# Design review: a minibinder against ribosomal protein uL23

The binder covered an exposed β-strand on large ribosomal subunit protein uL23 from Candidatus Roizmanbacteria, along with the helical residues on either side of it. This surface offered backbone groups for strand pairing, a small nonpolar patch formed by a methionine and a tyrosine, and a border rich in lysine and arginine.

Target sequence: MKINEVVLSPVLTEKATLLAKNKVYMFYVNPRSDKNKIKQVLEKIYAVKISSVRTMNRIGKVKRVGRSMKMKQLPNQKIAYVKVSTGKIDLFPQA

Starting binder, 91 residues: GPPEFLGREEVPLTVAGVRLTAIFDLYRESPDEIDAYIPIRRDEDPDGAPVLSFDDAFYAGEDVDDADTAAALIRRYIFEYIPEIEEALAQ

This is the structural model for those sequences.
């Protein structure tokens, strides 16, 4: 059971692959996380130094729930873009 | 003490025919950290919710330790994330 997980999973899209070539890595993160905690967790997990963190909130889409035509906003997503200054995070085994 | 205000930047842009502006403030959050919040809003609805927003931190001792450098990077990044802005407008 995870205790207040900050970093959820890497983003492994084509864009993420391109950014990784420039040492910028994308992660889904807990929406309640902050940039400093994200930096600390990732530096510890991957043994790297991070020079910047950018987070982007993606607003959850509104969808119809059931047959009642009620609309509900899905949870927001938070994506972190982290620049590594020292070291490398190997999320894509093919170079 | 409280975060030190370092400056304000305004970046107008047009995405998919929509006029937008990012107005962001830079703060010295700590001796080794510069922060910025970058809401991007429609010019026609400047008091409304942002179309998309970013929250940046730059850590001194590696790359960025002054507001001018951080602002220049944010300006470049806003234009690099046009596809994300366009997707948000389509919602």
């Amino acid at each position: 059971m995870k205790i207040n997980e900050v970093v959820l999973s890497p983003v492994l899209t084509e864009k993420a692959t391109l950014l990784a070539k420039n040492k910028v890595y994308m992660f889904y993160v807990n929406p309640r996380s902050d940039k400093n905690k994200i930096k600390q967790v990732l530096e510890k997990i991957y043994a790297v130094k991070i020079s910047s963190v950018r987070t982007m909130n993606r607003i959850g889409k509104v969808k119809r729930v059931g047959r009642s035509m009620k609309m509900k906003q899905l949870p927001n997503q938070k994506i972190a873009y982290v620049k590594v200054s020292t070291g490398k995070i190997d999320l894509f085994p093919q170079a | 003490g409280p975060p030190e205000f370092l400056g304000r930047e305004e970046v107008p842009l047009t995405v998919a025919g929509v006029r937008l502006t990012a107005i962001f403030d830079l703060y010295r959050e700590s001796p080794d950290e510069i922060d910025a919040y970058i809401p991007i809003r429609r010019d026609e609805d400047p008091d409304g919710a942002p179309v998309l927003s970013f929250d940046d931190a730059f850590y001194a001792g590696e790359d960025v330790d002054d507001a001018d450098t951080a602002a220049a990077l944010i300006r470049r990044y806003i234009f690099e994330y046009i596809p994300e802005i366009e997707e948000a407008l389509a919602q």

All structures and outcomes described here were computational predictions, and none was tested by experiment.

In the starting model, the binder's fourth strand paired with the target strand, with binder D55, A57 and Y59 making backbone hydrogen bonds to target T55, V53 and S51, respectively. The binder's third strand reached target K35 and N36, while its helix lay against target K15, R54, M56, R58 and Y81. At each step, a script made one or more substitutions in the parent, meaning the best design up to that point.

## The helix beside target K15

Step 1, E84W, ranked worse than the starting design. Binder E84 had formed a salt bridge with target K15 and rested against target M56. With tryptophan there, the complex could not be modelled with confidence. A large neutral ring probably made a poor replacement for an acid beside a lysine, and the starting design remained the parent.

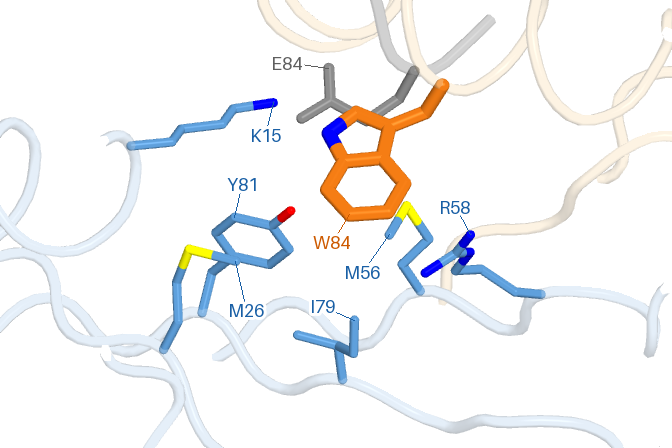
E84W beside target K15, M26, M56, R58, I79 and Y81, with the old side chain in gray, the new one in orange and target residues in blue. Dashes in these pictures mark polar contacts in a single prediction; the text goes by what most predictions agree on, which may be fewer bonds.

## The pairing strand and the loop after it

In step 2, A57I was predicted to diminish binding sharply. Binder A57 sat within the pairing strand, its backbone bonded to target V53 and its methyl group against target K35. The variant had no reliable binding arrangement. Isoleucine generally suits β-strands, so the likelier problem was a lack of room for its branched side chain.

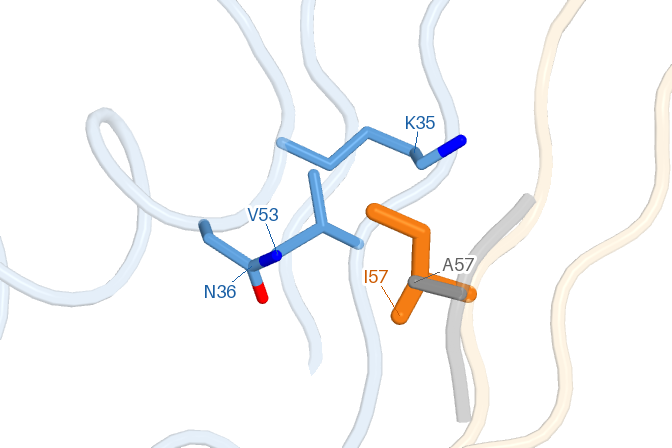
A57I laid onto the parent's pose, with target K35, N36 and V53.

Step 3 introduced A60S, which ranked far better and became the parent. Neither alanine nor serine at this binder loop position kept a steady contact with the target. New contacts appeared elsewhere: binder S53 made a backbone hydrogen bond with target N57, extending the strand pairing, while binder L52 met target R58 and binder Y81 met target M56. Serine may have favored a loop shape that seated the strand better, though any such effect was indirect.

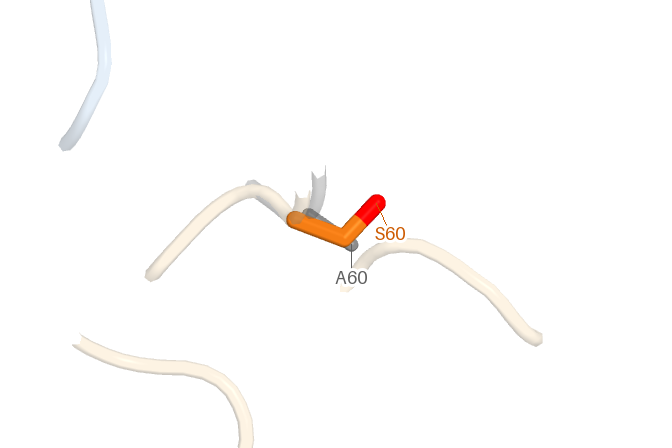
A60S in the binder, with no target residue close enough to be drawn.

A57N, in step 4, ranked far worse than the new parent. Alanine's fit against target K35 and V53 gave way to a complex too uncertain to interpret. Since both polar asparagine and nonpolar isoleucine had fared badly, size seemed a better explanation than polarity.

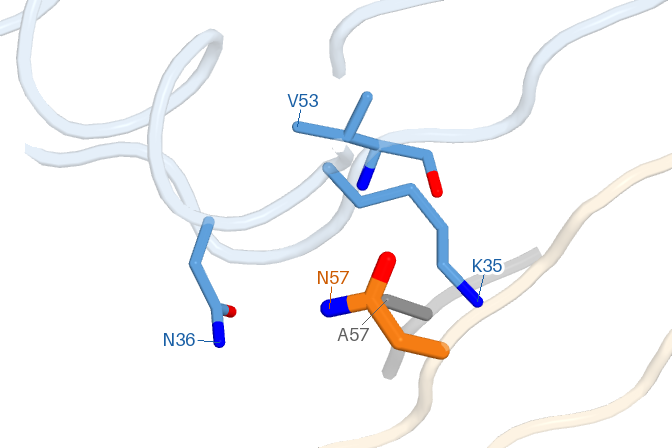
A57N with target K35, N36 and V53.

## The helix facing target R54 and R58

Step 5, Y77D, left the ranking essentially unchanged and was not carried forward. Binder Y77 had lain against target R54 and hydrogen-bonded to it, whereas the shorter aspartate only grazed it. Either the tyrosine contributed little, or a negative charge near the arginine made up for its loss.

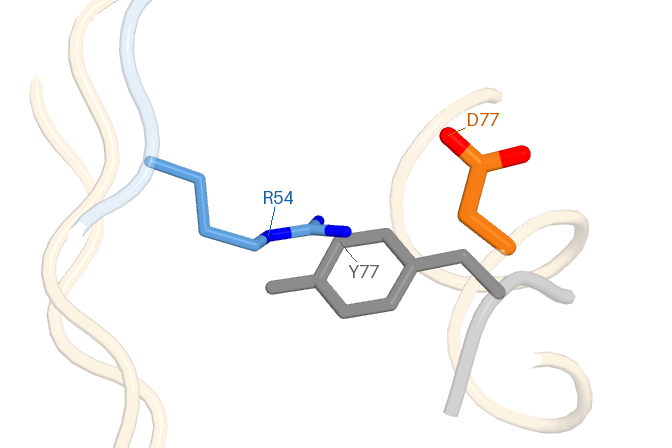
Y77D beside target R54.

E87D also ranked about level with the parent in step 6, so glutamate stayed. Both acids formed a salt bridge from the binder helix to target R58, suggesting that the flexible arginine could accommodate a shorter partner. Binder F58 lost its contact with target S52 in this variant, at no evident net cost.

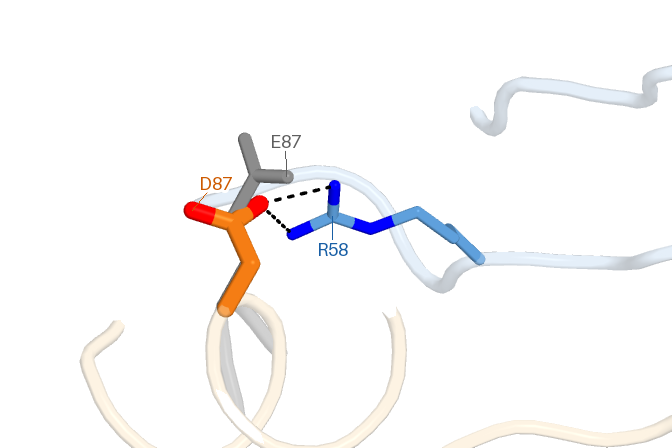
E87D beside target R58.

## Side chains of the binder's sheet

In step 7, E33Q+F54W was predicted to boost binding, and both substitutions joined A60S in the parent. On the third strand, binder Q33 kept the hydrogen bond that glutamate had made to target N36, an interaction that needed no charge. On the pairing strand, binder W54 retained phenylalanine's contacts with target R54 and M56 and also reached target Y81.

Around these changes, binder Y59 gained contact with target V53, and binder Y81 drew away from target R54 and M56. Fuller coverage of the nonpolar patch by the larger indole ring was a plausible reason for the gain, but this step alone could not separate the two substitutions.

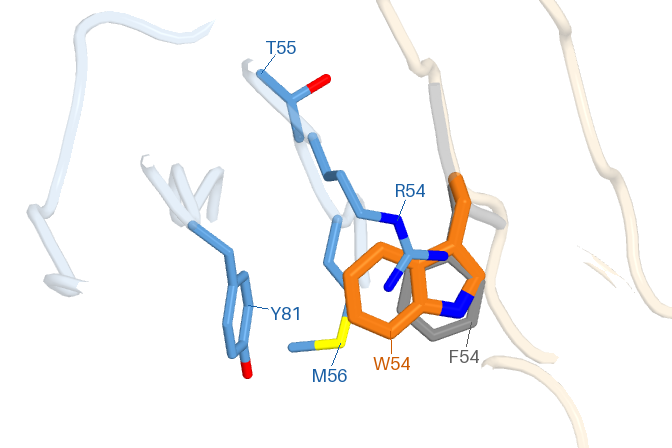
F54W with target R54, T55, M56 and Y81.

Step 8 combined W54Y+Y59Q and ranked far worse. In the parent, binder W54 spanned target R54, M56 and Y81. Binder Y59 lay across target K39, S51, S52 and V53 and hydrogen-bonded to target N36. The variant could not be placed reliably on the target. Shrinking one ring and removing the other probably weakened packing toward both ends of the strand, although the share due to each was unknown.

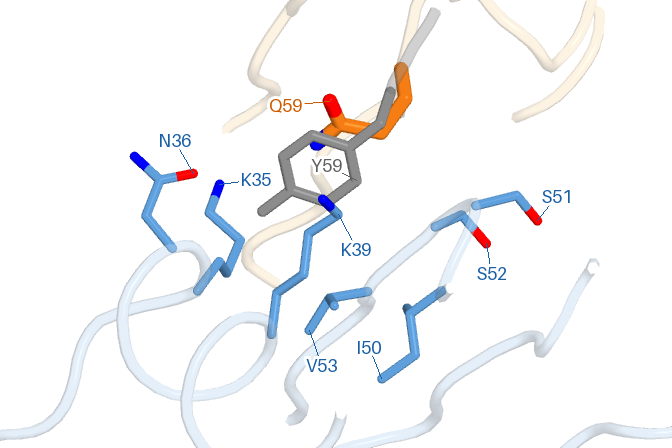
Y59Q among target K35, N36, K39, I50, S51, S52 and V53.

A large loss of binding was predicted for A36E+D55R in step 9. Binder A36, on the third strand, had only brushed target K35. Binder D55 had formed a salt bridge with that lysine while pairing with the backbone of target T55. No dependable model of the new complex emerged. Arginine would have put a positive charge beside the lysine, and glutamate might have crowded the same area, so either substitution could have contributed.

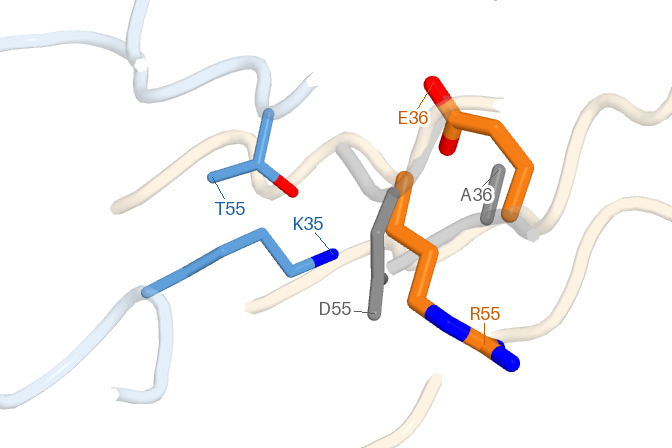
A36E+D55R with target K35 and T55.

Step 10, D56N+Y81Q, likewise ranked far worse. Binder D56 had made a salt bridge with target R54 and a backbone hydrogen bond involving target K35, while binder Y81, on the helix, had rested against target Y81. The variant's position on the target was uncertain. Asparagine preserved roughly the shape of aspartate without its charge, making the salt bridge a suspect, but the simultaneous loss of an aromatic ring prevented a firm attribution.

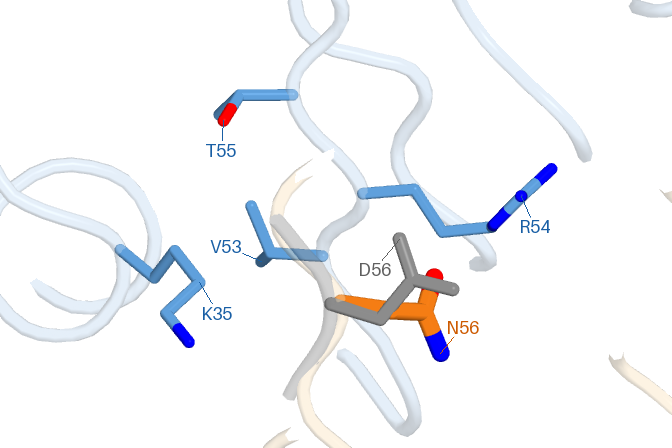
D56N laid onto the parent's pose, with target K35, V53, R54 and T55.

F5Y ranked better in step 11 and was added to the parent, alongside E33Q, F54W and A60S. This position lay on the binder's first strand and had no persistent contact with the target before or after the hydroxyl was added. The contacts did not explain the improvement.

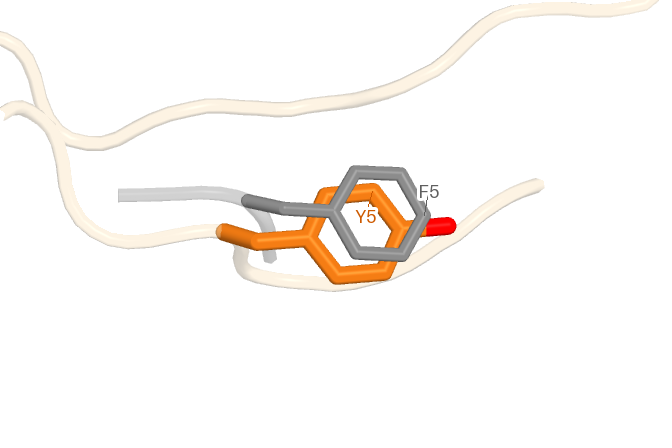
F5Y in the binder, with no target residue near enough to be shown.

## Along the target strand from S51 to M56

In step 12, W54H+D63E was predicted to diminish binding greatly. Binder H54 still touched target M56 and Y81, and it both contacted target T55 and hydrogen-bonded to its backbone, but it no longer lay against target R54. Binder Y81 gained a hydrogen bond to that arginine, while binder D56 lost its salt bridge to it and binder E84 lost its packing against target K15.

Neither acid at binder loop position 63 made a steady target contact. The visible changes therefore pointed toward the smaller, more polar histidine, without excluding an effect of D63E. The new hydrogen bonds evidently did not compensate for what was lost.

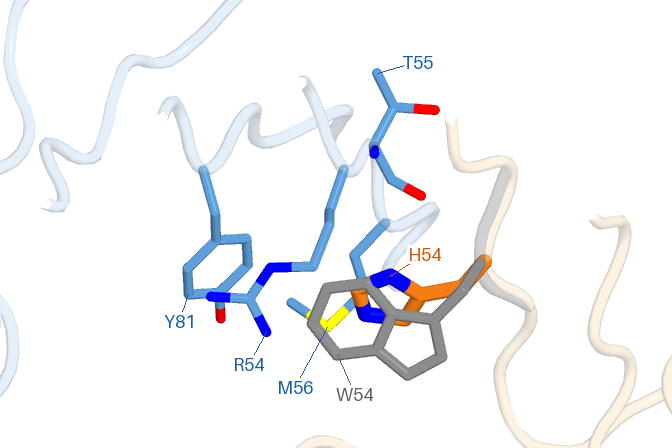
W54H with target R54, T55, M56 and Y81.

Step 13 made the single substitution F58E, which ranked far worse. The binder's phenylalanine had packed against target S52, whereas glutamate only skimmed target S51 and S52. A hydrogen bond between binder D55 and target T55 also disappeared. Because the S52 contact had been lost harmlessly in step 6, it was unlikely to be the whole explanation. Phenylalanine may also have supported the shape of the pairing strand, a role less suited to a charged residue with a weaker preference for β-structure.

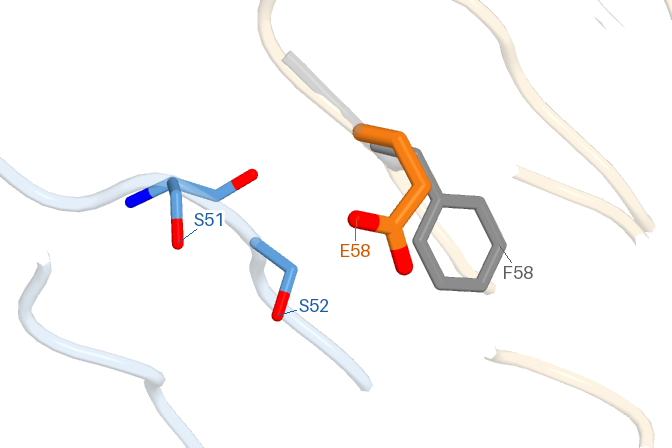
F58E beside target S51 and S52.

Predicted binding fell steeply with D56W in step 14. The binder's aspartate had lain against target R54 and paired with its charge, and the tryptophan variant yielded no trustworthy bound structure. This substitution showed that position 56 was sensitive on its own, whether through lost charge, added bulk or both.

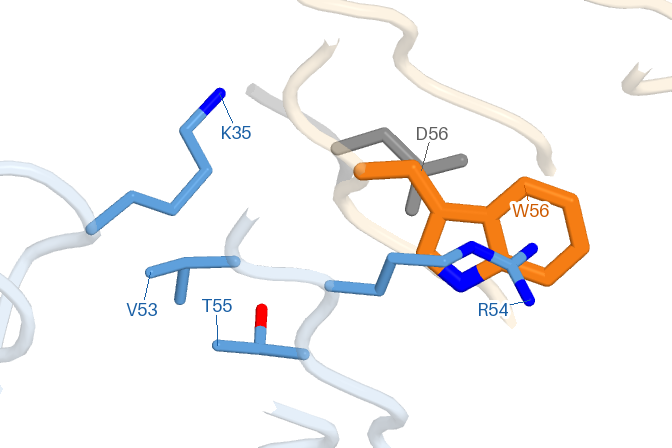
D56W laid onto the parent's pose, with target K35, V53, R54 and T55.

Step 15 restored the original phenylalanine with W54F and ranked worse. Binder F54 kept contact with target R54 and M56 but fell short of target Y81. Binder Y81 returned to target R54, while packing was lost between binder F58 and target S52 and between binder E84 and target K15. With Q33 held constant, this comparison isolated a benefit of tryptophan over phenylalanine. Its likely advantage was the ability to span target R54, M56 and Y81 together, which neither phenylalanine nor histidine had done.

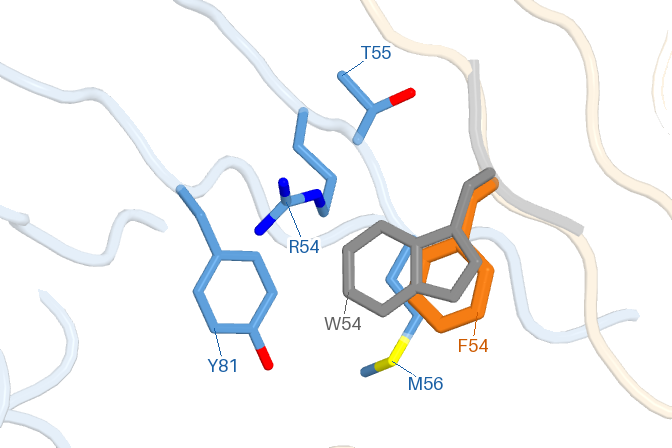
W54F with target R54, T55, M56 and Y81.

F58P, in step 16, was predicted to diminish binding severely. It removed the binder ring that had rested on target S52, and the resulting complex was poorly defined. Proline lacks a backbone amide hydrogen and restricts backbone geometry, so it probably distorted the strand between binder A57 and Y59, both of which paired with the target.

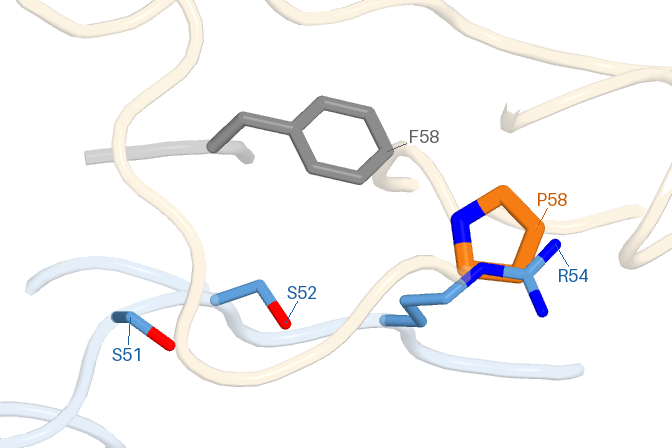
F58P laid onto the parent's pose, with target S51, S52 and R54.

Step 17, A36G+A57W, ranked far worse. Binder A36 had no steady target contact in this parent, while binder A57 still fitted against target K35 and paired with target V53. No convincing placement was found for the variant. Crowding by tryptophan would have been consistent with the isoleucine and asparagine results, although glycine could also have loosened the third strand.

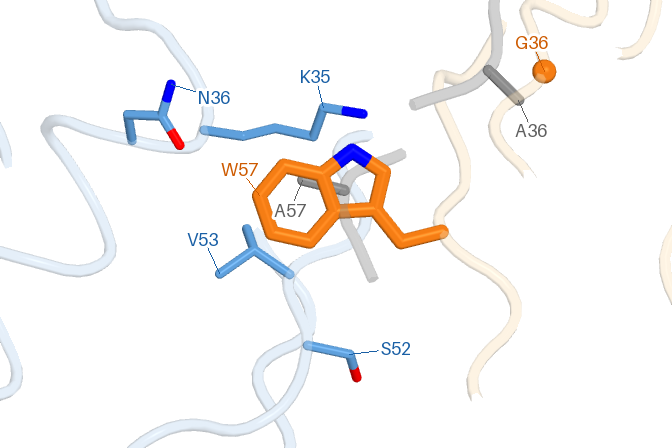
A36G+A57W with target K35, N36, S52 and V53.

In step 18, D56V+E87Q was predicted to diminish binding by a wide margin. The parent's D56 and E87 formed salt bridges with target R54 and R58, respectively. With both acids replaced by neutral residues, the binding arrangement became uncertain. Reduced attraction to this basic surface was a reasonable explanation, in line with the other variants at position 56, but the cost of E87Q alone was not established.

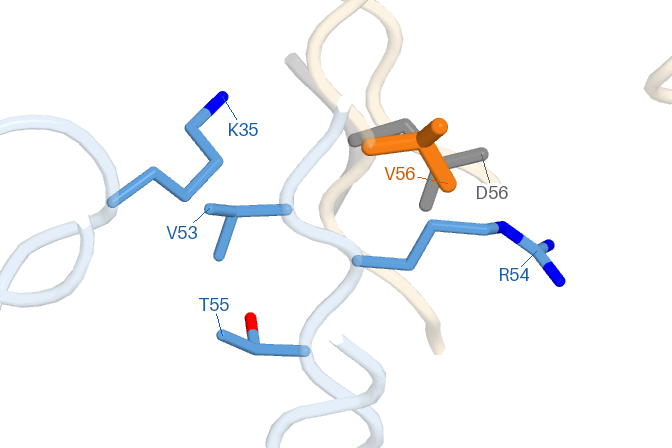
D56V laid onto the parent's pose, with target K35, V53, R54 and T55.

## The interface as a whole

The best design was the parent established in step 11, carrying F5Y+E33Q+F54W+A60S. It ranked far better than the starting design, and its interface was predicted with confidence.

Final binder sequence: GPPEYLGREEVPLTVAGVRLTAIFDLYRESPDQIDAYIPIRRDEDPDGAPVLSWDDAFYSGEDVDDADTAAALIRRYIFEYIPEIEEALAQ

Its backbone pairing ran from binder S53, opposite target N57, to binder Y59, opposite target S51. Salt bridges flanked this pairing, joining binder D35 and D55 to target K35, binder D56 to target R54, binder E84 to target K15 and binder E87 to target R58. At the end of the chain, binder Q91 hydrogen-bonded to the backbone of target I59 and lay against target K61.

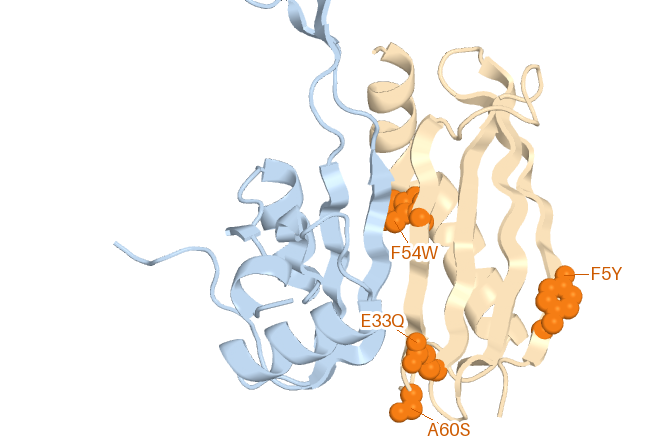
The final complex, with the target in pale blue, the binder in pale orange and the side chains that differ from the start as orange spheres.

Overall, the predictions favored a binder with an unbroken strand paired along target S51 to N57. On that strand, they preferred tryptophan at binder position 54 to cover target R54, M56 and Y81, aspartate at 56 beside target R54, a small alanine at 57 against target K35, and phenylalanine at 58. Binder D55 and Y59 also appeared worth keeping, although each was changed only alongside another substitution. Away from direct contact, binder S60 and Y5 were each favored for reasons that remained uncertain, and Q33 had no demonstrated benefit of its own.

On the binder helix, the predictions favored glutamate over tryptophan at 84, near target K15, and tolerated aspartate at 77 or 87. The changes they argued against were a side chain larger than alanine at binder position 57, a smaller ring at 54, glutamate or proline at 58, and removal or reversal of the negative charges facing the target's lysines and arginines.